# Reading a Binder Against a Phage Tail Assembly Protein, One Mutation at a Time

The site considered here poses a mixed chemical problem. Greasy side chains lie next to charged ones of both signs, so a binder must bury oil against oil while placing each of its own charges opposite the right partner. The target is a phage tail assembly protein from Clostridium, and the binder is a small helical protein of 90 residues. Every structure and every verdict on binding below was computed, not measured in a laboratory.

The target sequence: MENNIEIIGTGTLKLKRPISIDGKETNEIKYDFDKLTGMDIEEVFKEATRSGYMISASYELDPIIGGRMFAKASDLDFSDVNRLKLKDYTEAANIARAFFIQDSDGNQEESN

The starting binder: LEELREKIRFNKREIRILKGGIVTMRAQLAAALSGADMDENDTPEDLRERIARRTLILQAFYKKLARFKRRLRRAKRRYRAALREQNGNN

A model of the two together, with the target as the first chain:
Amino acid sequence: MENNIEIIGTGTLKLKRPISIDGKETNEIKYDFDKLTGMDIEEVFKEATRSGYMISASYELDPIIGGRMFAKASDLDFSDVNRLKLKDYTEAANIARAFFIQDSDGNQEESN
Amino acid sequence: LEELREKIRFNKREIRILKGGIVTMRAQLAAALSGADMDENDTPEDLRERIARRTLILQAFYKKLARFKRRLRRAKRRYRAALREQNGNN
């Protein structure tokens, strides 16, 4: 049997390596993907493009896009999420990617 | 053609990483369930969630990989057909 757990859009990421955000030691980050809209995705694409990042057709699996979406869900700047140590960053990006993949029908986008 | 090959290489690398992480986390989950002393961030619930996320992402990468492999085979056939036409019939 399958160990499928539904991906919930709200929660708290506990950091293995705390970081300082706005001068405050942060050891956990609360997130809420249920508040996000298509406008947030559009803004993420604009921000990534402005930073020089090449967005691929498989953006829902892209860990950089995932991290940017996590920042939106956490009311943080991506510059702060980007400072997470790799294991914590990976979990943040996975939370976002799994959430969006779960809600898609698994349809393949129109990649050429 | 080369773009598709790079996408396939990237997908294979990501699959390898996700599978390794799942194996490691399943071992950690088994240890936690047996009462081993664990990091406070490695509760069975947290480990199950991390495994589930990776499993879902892994499945998505498998779908993408299969699609890129099909597109590569089609691209190779078209290239070979164009080459045969350029060099003569058949």

On the target, one helix offers Glu91, Asn94, Arg97, Ala98 and Ile101, with Glu60 and Leu61 nearby on another. Lys14 and Lys16 add positive charge at one edge, and Ile5 and Ile7 add grease. The binder's second helix did most of the work in the starting model. Its Ile57 and Leu56 packed against the target's helix, its Arg54 paired with the target's Glu91, and its loop residues Asp39 and Asp42 paired with the target's Lys16.

## Step 1: Positions 18, 54 and 68

Flag on leucine 18 to isoleucine, arginine 54 to asparagine and phenylalanine 68 to tyrosine: a possible affinity loss, predicted to be large. The best design so far remained the starting one. Binder Leu18, on the first helix, had no steady contact with the target, and Phe68 only grazed the target's Ser58. Arg54 mattered more on paper, since it formed a salt bridge with the target's Glu91. With all three mutations, the model could no longer settle on a way to dock the binder. Asparagine has no charge to offer Glu91, which may be part of the reason, though the three were not separated.

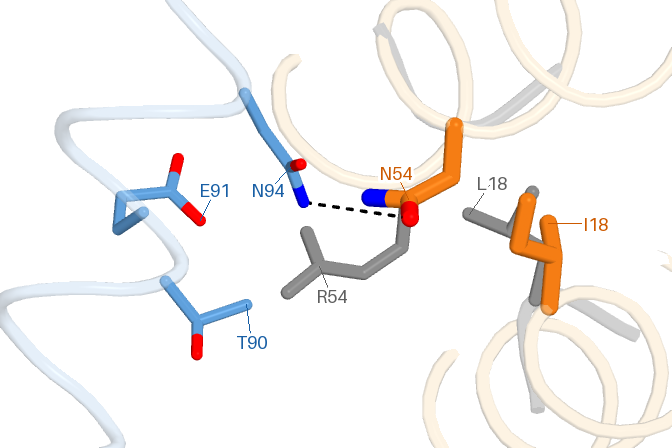
Arginine 54 to asparagine and leucine 18 to isoleucine, with the old side chains in gray, the new ones in orange and the target's Thr90, Glu91 and Asn94 in blue. Each close-up shows one of several predicted models, with close polar atoms joined by dashes; the text goes by what most predictions agree on, which may be fewer bonds.

## Step 2: Positions 52, 57 and 68

Against the best design so far, alanine 52 to glutamine, isoleucine 57 to leucine and phenylalanine 68 to leucine likely tied on binding, by prediction. The starting design was kept. Binder residue 52 moved its packing from the target's Ile5 to Ile7. Residue 57, in the middle of the second helix, held on to the target's Asn94, Arg97 and Ile101 but let go of Ala98. Residue 68 lost its light touch on Ser58. Elsewhere, binder Lys64 exchanged a salt bridge with the target's Glu60 for a hydrogen bond to Ser58. Leucine is as greasy as isoleucine and nearly the same size, which probably helps explain the small effect.

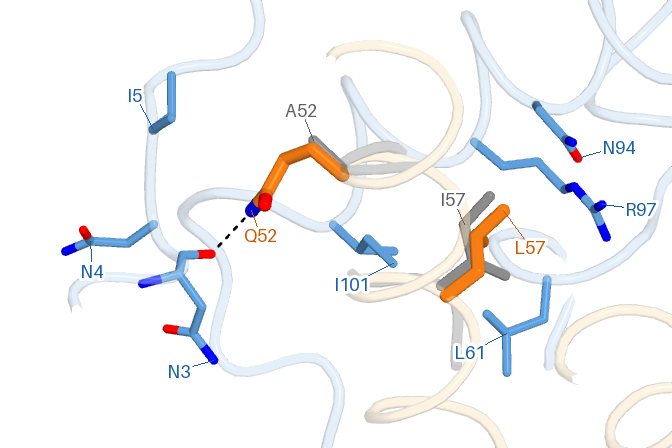
Isoleucine 57 to leucine and alanine 52 to glutamine, beside the target's Asn3, Asn4, Ile5, Leu61, Asn94, Arg97 and Ile101.

## Step 3: Positions 1 and 68

Taken together, leucine 1 to serine and phenylalanine 68 to tyrosine appeared to favor binding, a plain predicted gain. Both mutations were carried forward into a new best design. Residue 1, at the binder's loose front end, had no steady contact with the target before or after. Residue 68, on the second helix, went from grazing the target's Ser58 to making a hydrogen bond with it. Tyrosine's added hydroxyl makes that bond possible and may have helped, but the serine arrived at the same time, so neither can be given the credit.

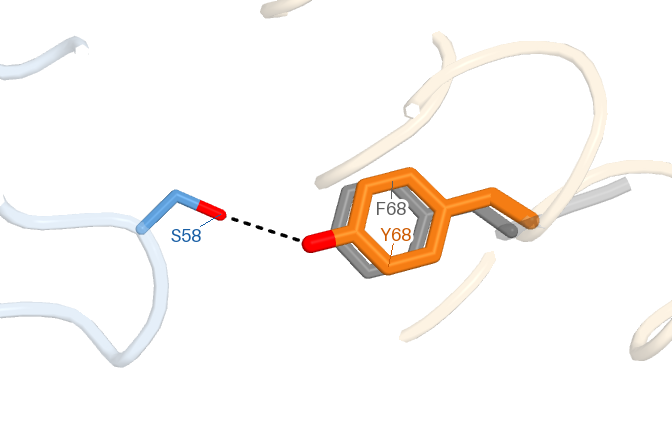
Phenylalanine 68 to tyrosine, next to the target's Ser58.

## Step 4: Positions 53 and 64

Arginine 53 to tryptophan with lysine 64 to arginine: a much worse binder, according to the prediction. The design from step 3 stayed in place. Yet the contacts looked healthy. Binder Trp53 kept the packing on the target's Ile95 and Ala98 and added Ile7. Arg64 kept everything Lys64 had, namely a hydrogen bond to Ser58, a salt bridge with Glu60 and packing on Leu61. Nothing in these contacts explains so large a drop, a useful reminder that a longer contact list is not the same as a better interface.

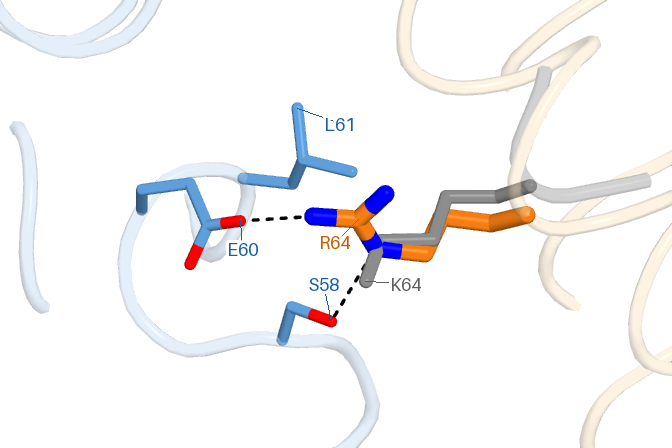
Lysine 64 to arginine, with the target's Ser58, Glu60 and Leu61.

## Step 5: Positions 53 and 60

If arginine 53 to asparagine and alanine 60 to lysine were introduced, the predicted verdict for binding was impairment, and a large one. Neither was kept. Binder Arg53 had packed on the target's Ile95 and Ala98, while Ala60, one of the smallest side chains on the second helix, sat against Leu61 and Ile101. With both replaced, no dependable docked arrangement emerged. Lysine is long and charged, and it probably fits poorly against two greasy target residues, although the change at 53 may have contributed as well.

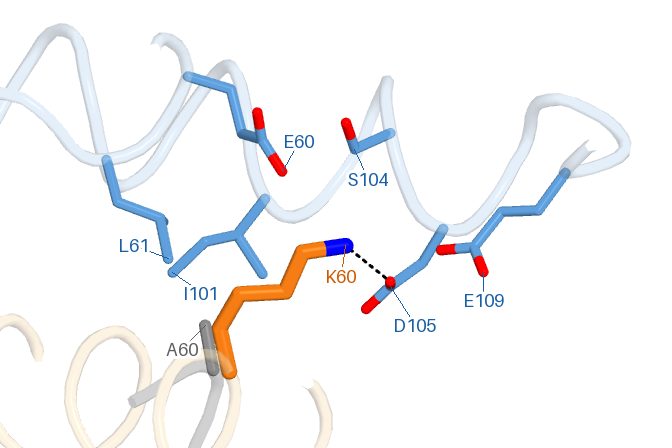
Alanine 60 to lysine, among the target's Glu60, Leu61, Ile101, Ser104, Asp105 and Glu109.

## Step 6: Positions 50 and 57

If arginine 50 to tryptophan and isoleucine 57 to methionine were made, binding would probably be badly compromised, in the model's estimate. The best design so far did not change. Binder Trp50 still packed on the target's Glu91 and now on Lys16 too, while Met57 kept Asn94, Arg97 and Ala98 but lost Ile101. The whole binder also shifted on the target: Asp39 lost its salt bridge with Lys16, and Leu56 lost its packing on Ala98. Tryptophan cannot supply the positive charge that arginine held near Glu91, which may have weakened this corner.

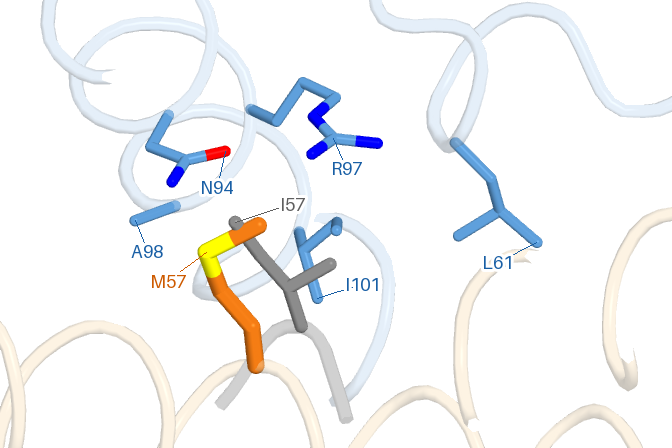
Isoleucine 57 to methionine, facing the target's Leu61, Asn94, Arg97, Ala98 and Ile101.

## Step 7: Positions 50, 57 and 64

Flag on arginine 50 to lysine, isoleucine 57 to tyrosine and lysine 64 to arginine: a possible affinity loss, again predicted to be large. The step 3 design stood. Two of these mutations preserved positive charge, at binder positions 50 and 64. The third replaced Ile57, which had packed on the target's Asn94, Arg97, Ala98 and Ile101. The trio left the model without a trustworthy placement, so there are no new contacts to read. Tyrosine is much bulkier than isoleucine and may not fit that spot, but the set does not prove it.

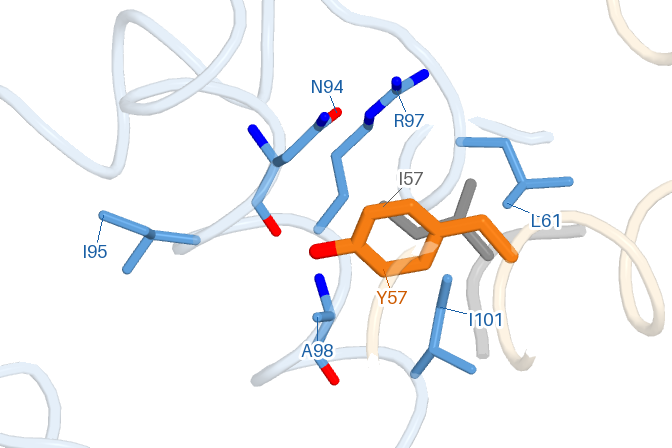
Isoleucine 57 to tyrosine, laid onto the earlier design's pose, with the target's Leu61, Asn94, Ile95, Arg97, Ala98 and Ile101.

## Step 8: Positions 47, 49 and 85

Against the best design so far, leucine 47 to glutamine, glutamate 49 to lysine and glutamate 85 to glutamine likely won on binding, by a large predicted margin. All three were carried forward, joining serine 1 and tyrosine 68. None of these binder residues, all on the second helix, had a steady contact with the target before or after. Other residues did rearrange. Gln28 gained a hydrogen bond to the target's Asn94, and the backbone of Asn41 gained one to Lys14. Against that, Tyr68 lost its hydrogen bond to Ser58, and Asp37 came close to Glu91, an unfavorable pairing of like charges. These mixed changes do not account for the size of the gain, nor show which mutation mattered.

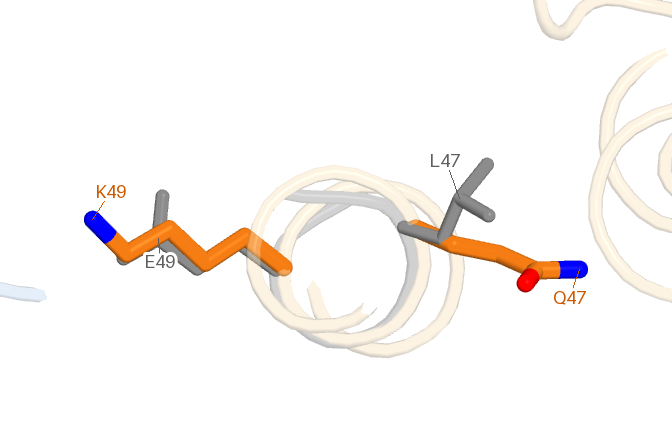
Leucine 47 to glutamine and glutamate 49 to lysine, with no target residue close enough to be drawn.

## Step 9: Positions 24 and 68

Taken together, threonine 24 to isoleucine and tyrosine 68 to phenylalanine appeared to be binding-neutral, as predicted. The step 8 design was kept. Binder residue 24, on the first helix, had no steady contact with the target in either version. Residue 68 grazed the target's Ala57 and Ser58 both as tyrosine and as phenylalanine. Since tyrosine was no longer making its hydrogen bond, losing the hydroxyl probably cost little.

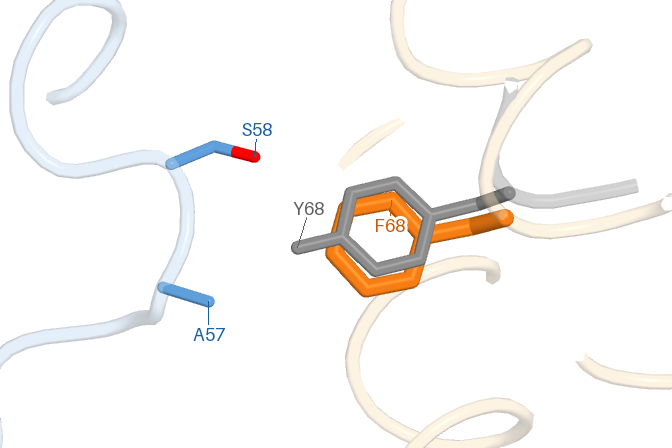
Tyrosine 68 to phenylalanine, near the target's Ala57 and Ser58.

## Step 10: Positions 14, 42 and 63

Glutamate 14 to arginine, aspartate 42 to tyrosine and lysine 63 to phenylalanine: a worse binder, by a plain predicted margin. None was kept. Binder Glu14 had brushed the target's Ser56, Ala57 and Ser58, and Arg14 reached only Ala57. Phe63 gained a faint touch on Gly106. The clearer change was in the loop, where Asp42 had a salt bridge with the target's Lys16 and Tyr42 packed on Lys14 instead. Giving up a negative charge beside two lysines is a likely cost, though the other two mutations share the result.

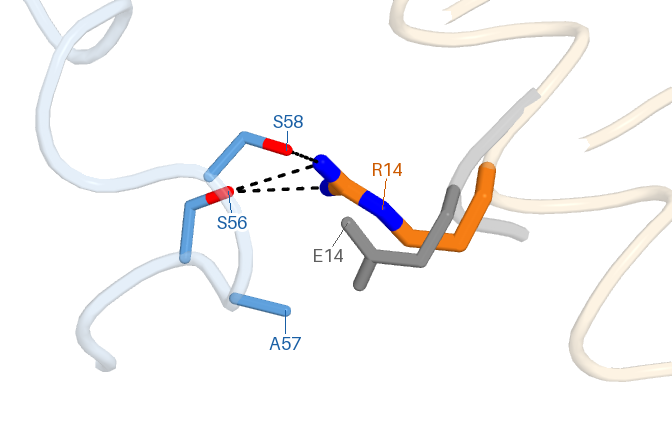
Glutamate 14 to arginine, beside the target's Ser56, Ala57 and Ser58.

## Step 11: Positions 14, 50 and 61

If glutamate 14 to alanine, arginine 50 to tyrosine and phenylalanine 61 to leucine were introduced, the predicted verdict for binding was impairment, of plain size. The step 8 design held its place. Binder Ala14 no longer reached the target's serines, and Leu61 still packed on the target's own Leu61. At position 50, arginine had both packed on Glu91 and paired with its charge, while tyrosine only packed. Binder Arg53 picked up a salt bridge with Glu91, but that apparently did not make up the difference. The lost charge at position 50 is a reasonable suspect.

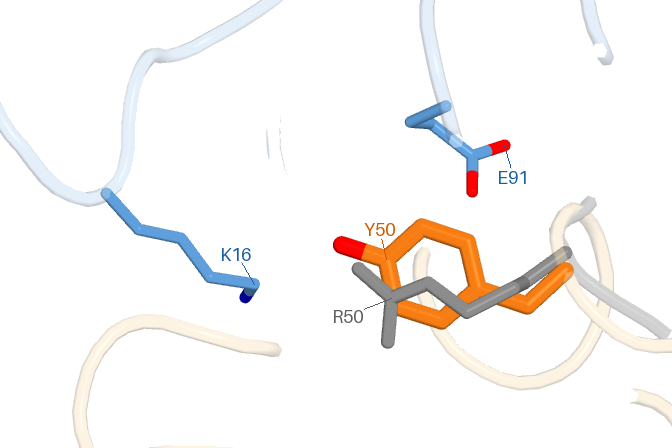
Arginine 50 to tyrosine, with the target's Lys16 and Glu91.

## Step 12: Positions 28, 54 and 57

If glutamine 28 to threonine, arginine 54 to tyrosine and isoleucine 57 to tyrosine were made, binding would probably be badly compromised, by prediction. Nothing was carried forward. The three binder residues had each served the same target helix: Gln28 through a hydrogen bond to Asn94, Arg54 through a salt bridge with Glu91, and Ile57 through packing on Asn94, Arg97, Ala98 and Ile101. After the mutations, the computed docking fell apart. Two bulky aromatic rings in place of a charge and a compact greasy side chain may have been too much to accommodate.

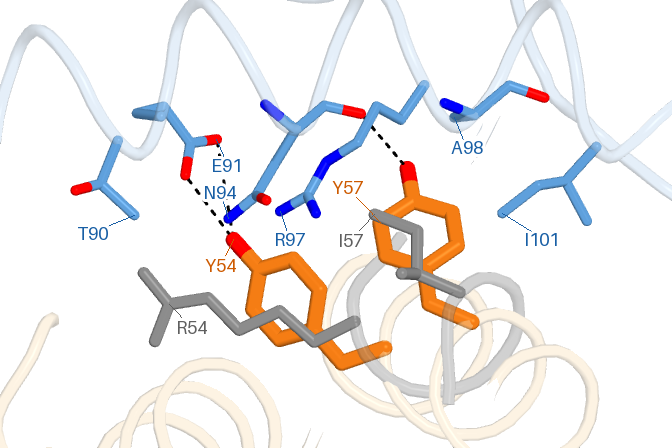
Isoleucine 57 to tyrosine and arginine 54 to tyrosine, along the target's Thr90, Glu91, Asn94, Arg97, Ala98 and Ile101.

## Step 13: Positions 46, 54 and 63

Flag on aspartate 46 to glutamine, arginine 54 to aspartate and lysine 63 to histidine: a possible affinity loss, predicted to be plain. The best design so far was unchanged. Binder Asp46 lost its salt bridge with the target's Lys14, and residue 63 had no steady contact either way. Asp54 merely brushed Asn94 where Arg54 had paired with Glu91. Arg53 formed a new salt bridge with Glu91, a partial replacement. Aspartate puts a negative charge near a negative target residue, which probably hurt.

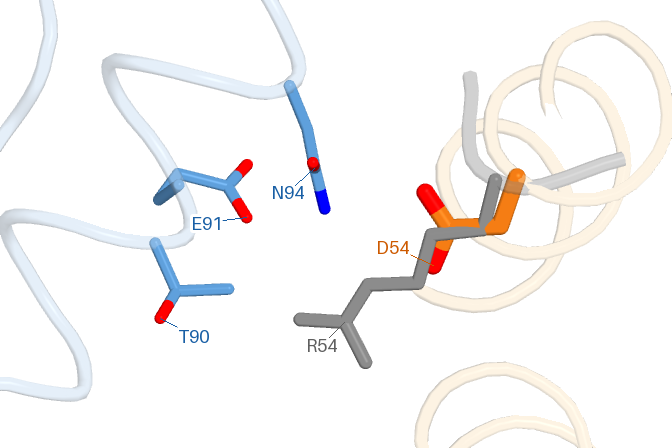
Arginine 54 to aspartate, near the target's Thr90, Glu91 and Asn94.

## Step 14: Positions 46, 60 and 63

Against the best design so far, aspartate 46 to asparagine, alanine 60 to methionine and lysine 63 to glutamate likely lost on binding, a plain predicted drop. The step 8 design remained. Binder Asn46, without a charge, no longer held the target's Lys14. Met60 kept the packing on Ile101 and added Leu61, and Glu63 lightly touched Asn107. More packing did not bring a better prediction. Methionine is far larger than alanine, and the extra bulk may be unwelcome at position 60, but the loss at 46 could matter too.

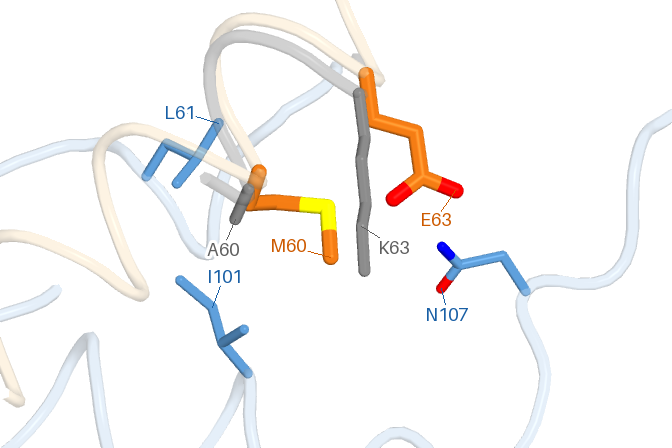
Alanine 60 to methionine and lysine 63 to glutamate, with the target's Leu61, Ile101 and Asn107.

## Step 15: Positions 61 and 68

Taken together, phenylalanine 61 to methionine and tyrosine 68 to serine appeared to disfavor binding, again by a plain predicted amount. Neither was kept. Binder Met61 still packed on the target's Leu61, as phenylalanine had. Ser68 lost the light touch on Ala57 and Ser58. Two neighbors leaned in, with Phe10 packing on Ala57 and Glu14 making a hydrogen bond to Ser58. Serine is small and polar, so the loss of greasy bulk at position 68 may have contributed.

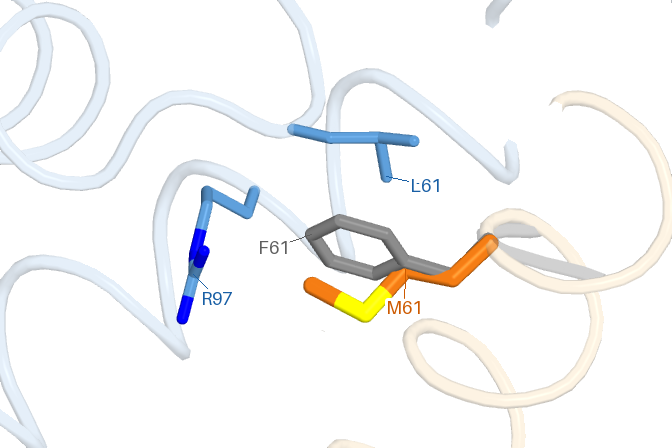
Phenylalanine 61 to methionine, against the target's Leu61 and Arg97.

## Step 16: Positions 42 and 60

Aspartate 42 to tyrosine with alanine 60 to proline: a worse binder, plainly so in the prediction. The step 8 design was retained. Binder Tyr42 lost the salt bridge with the target's Lys16 and only skimmed Leu13, Lys14 and Glu91. Pro60, on the second helix, kept Ile101 and added packing on Leu61. As in step 10, the missing negative charge at position 42 is a likely contributor, while the share owed to proline cannot be told apart.

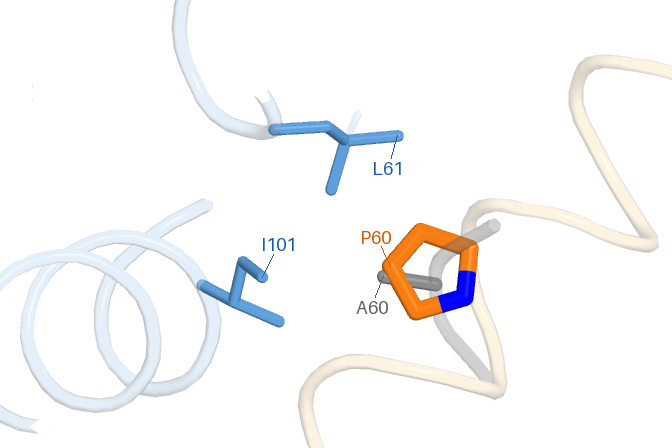
Alanine 60 to proline, beside the target's Leu61 and Ile101.

## Step 17: Positions 10, 54 and 61

If phenylalanine 10 to leucine, arginine 54 to tyrosine and phenylalanine 61 to leucine were introduced, the predicted verdict for binding was impairment, and a large one. All three were dropped. Binder Leu10 lost a faint touch on the target's Ala57, and Leu61 kept its packing on the target's Leu61. Tyr54 made a hydrogen bond to Glu91 and packed on Asn94, so position 54 was hardly idle. Even so, tyrosine carries no positive charge to answer Glu91, and Arg50 lost its salt bridge there as well. That weaker charge pairing may explain part of the fall.

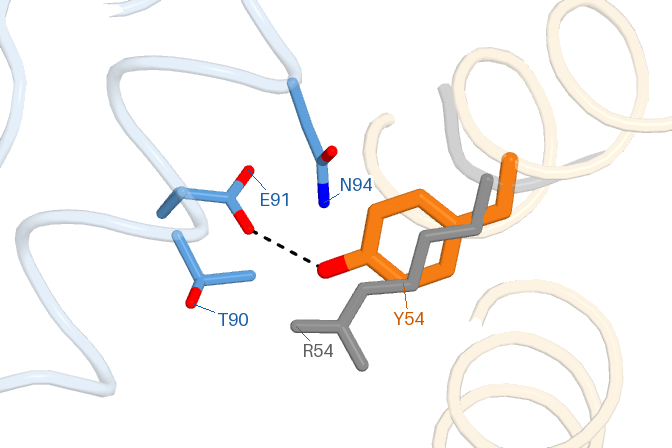
Arginine 54 to tyrosine, with the target's Thr90, Glu91 and Asn94.

## Step 18: Positions 41, 68 and 85

If asparagine 41 to glutamine, tyrosine 68 to phenylalanine and glutamine 85 to glutamate were made, binding would probably be untouched, by prediction. The step 8 design was not replaced. The backbone of binder Asn41 had made a hydrogen bond to the target's Lys14, while Gln41 only skimmed Lys14, Leu15 and Lys16. Asp46 also lost its salt bridge with Lys14, with no visible penalty. Residue 68 grazed the same two target residues as before, and residue 85 stayed clear of the target. Each swap was modest in size, which fits the flat result.

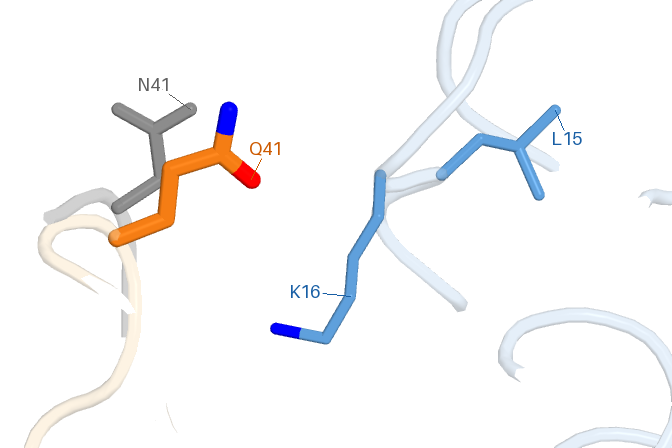
Asparagine 41 to glutamine, near the target's Leu15 and Lys16.

## The final design and what this target wants

The overall best was the design from step 8, predicted to bind far better than the start. It differs by five mutations: leucine 1 to serine, leucine 47 to glutamine, glutamate 49 to lysine, phenylalanine 68 to tyrosine and glutamate 85 to glutamine.

The final binder: SEELREKIRFNKREIRILKGGIVTMRAQLAAALSGADMDENDTPEDQRKRIARRTLILQAFYKKLARYKRRLRRAKRRYRAALRQQNGNN

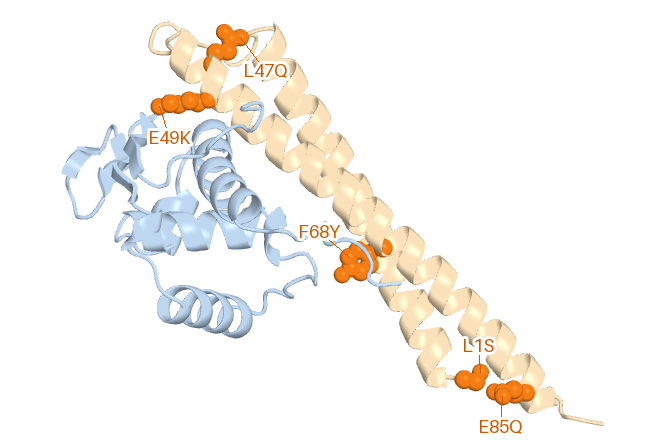
The whole final complex, with the target in pale blue, the binder in pale orange and the side chains that differ from the start as orange spheres.

Mutations always came in groups, so these lessons are what the predictions favor, not proven rules.

Near the target's Glu91, they favor arginine at binder positions 50 and 54. Every replacement tried at either position came with a predicted loss, and even lysine at 50 did, in company with two other mutations.

Along the target's helix, they favor a compact, greasy residue at 57. Leucine was tolerated, while methionine and tyrosine appeared only in losing groups. Position 60 seems best left as small alanine, since lysine, methionine and proline all fared worse in combination. Phenylalanine at 61 and arginine at 53 also look worth keeping, although the contacts alone do not show why.

Facing the target's Lys14 and Lys16, an acidic residue at 42 is favored. The case for Asp46 is weaker, because its salt bridge vanished in step 18 at no predicted cost. At 68, phenylalanine and tyrosine served equally well in the later design, while serine appeared only in a losing pair.

Finally, residues that never touch the target deserve attention. The largest predicted gain came with more polar or recharged side chains at 47, 49 and 85, and undoing the change at 85 in step 18 cost nothing visible. What to avoid is clearer: bulk at 57 and 60, lost positive charge beside Glu91, and the assumption that a longer list of contacts means stronger predicted binding.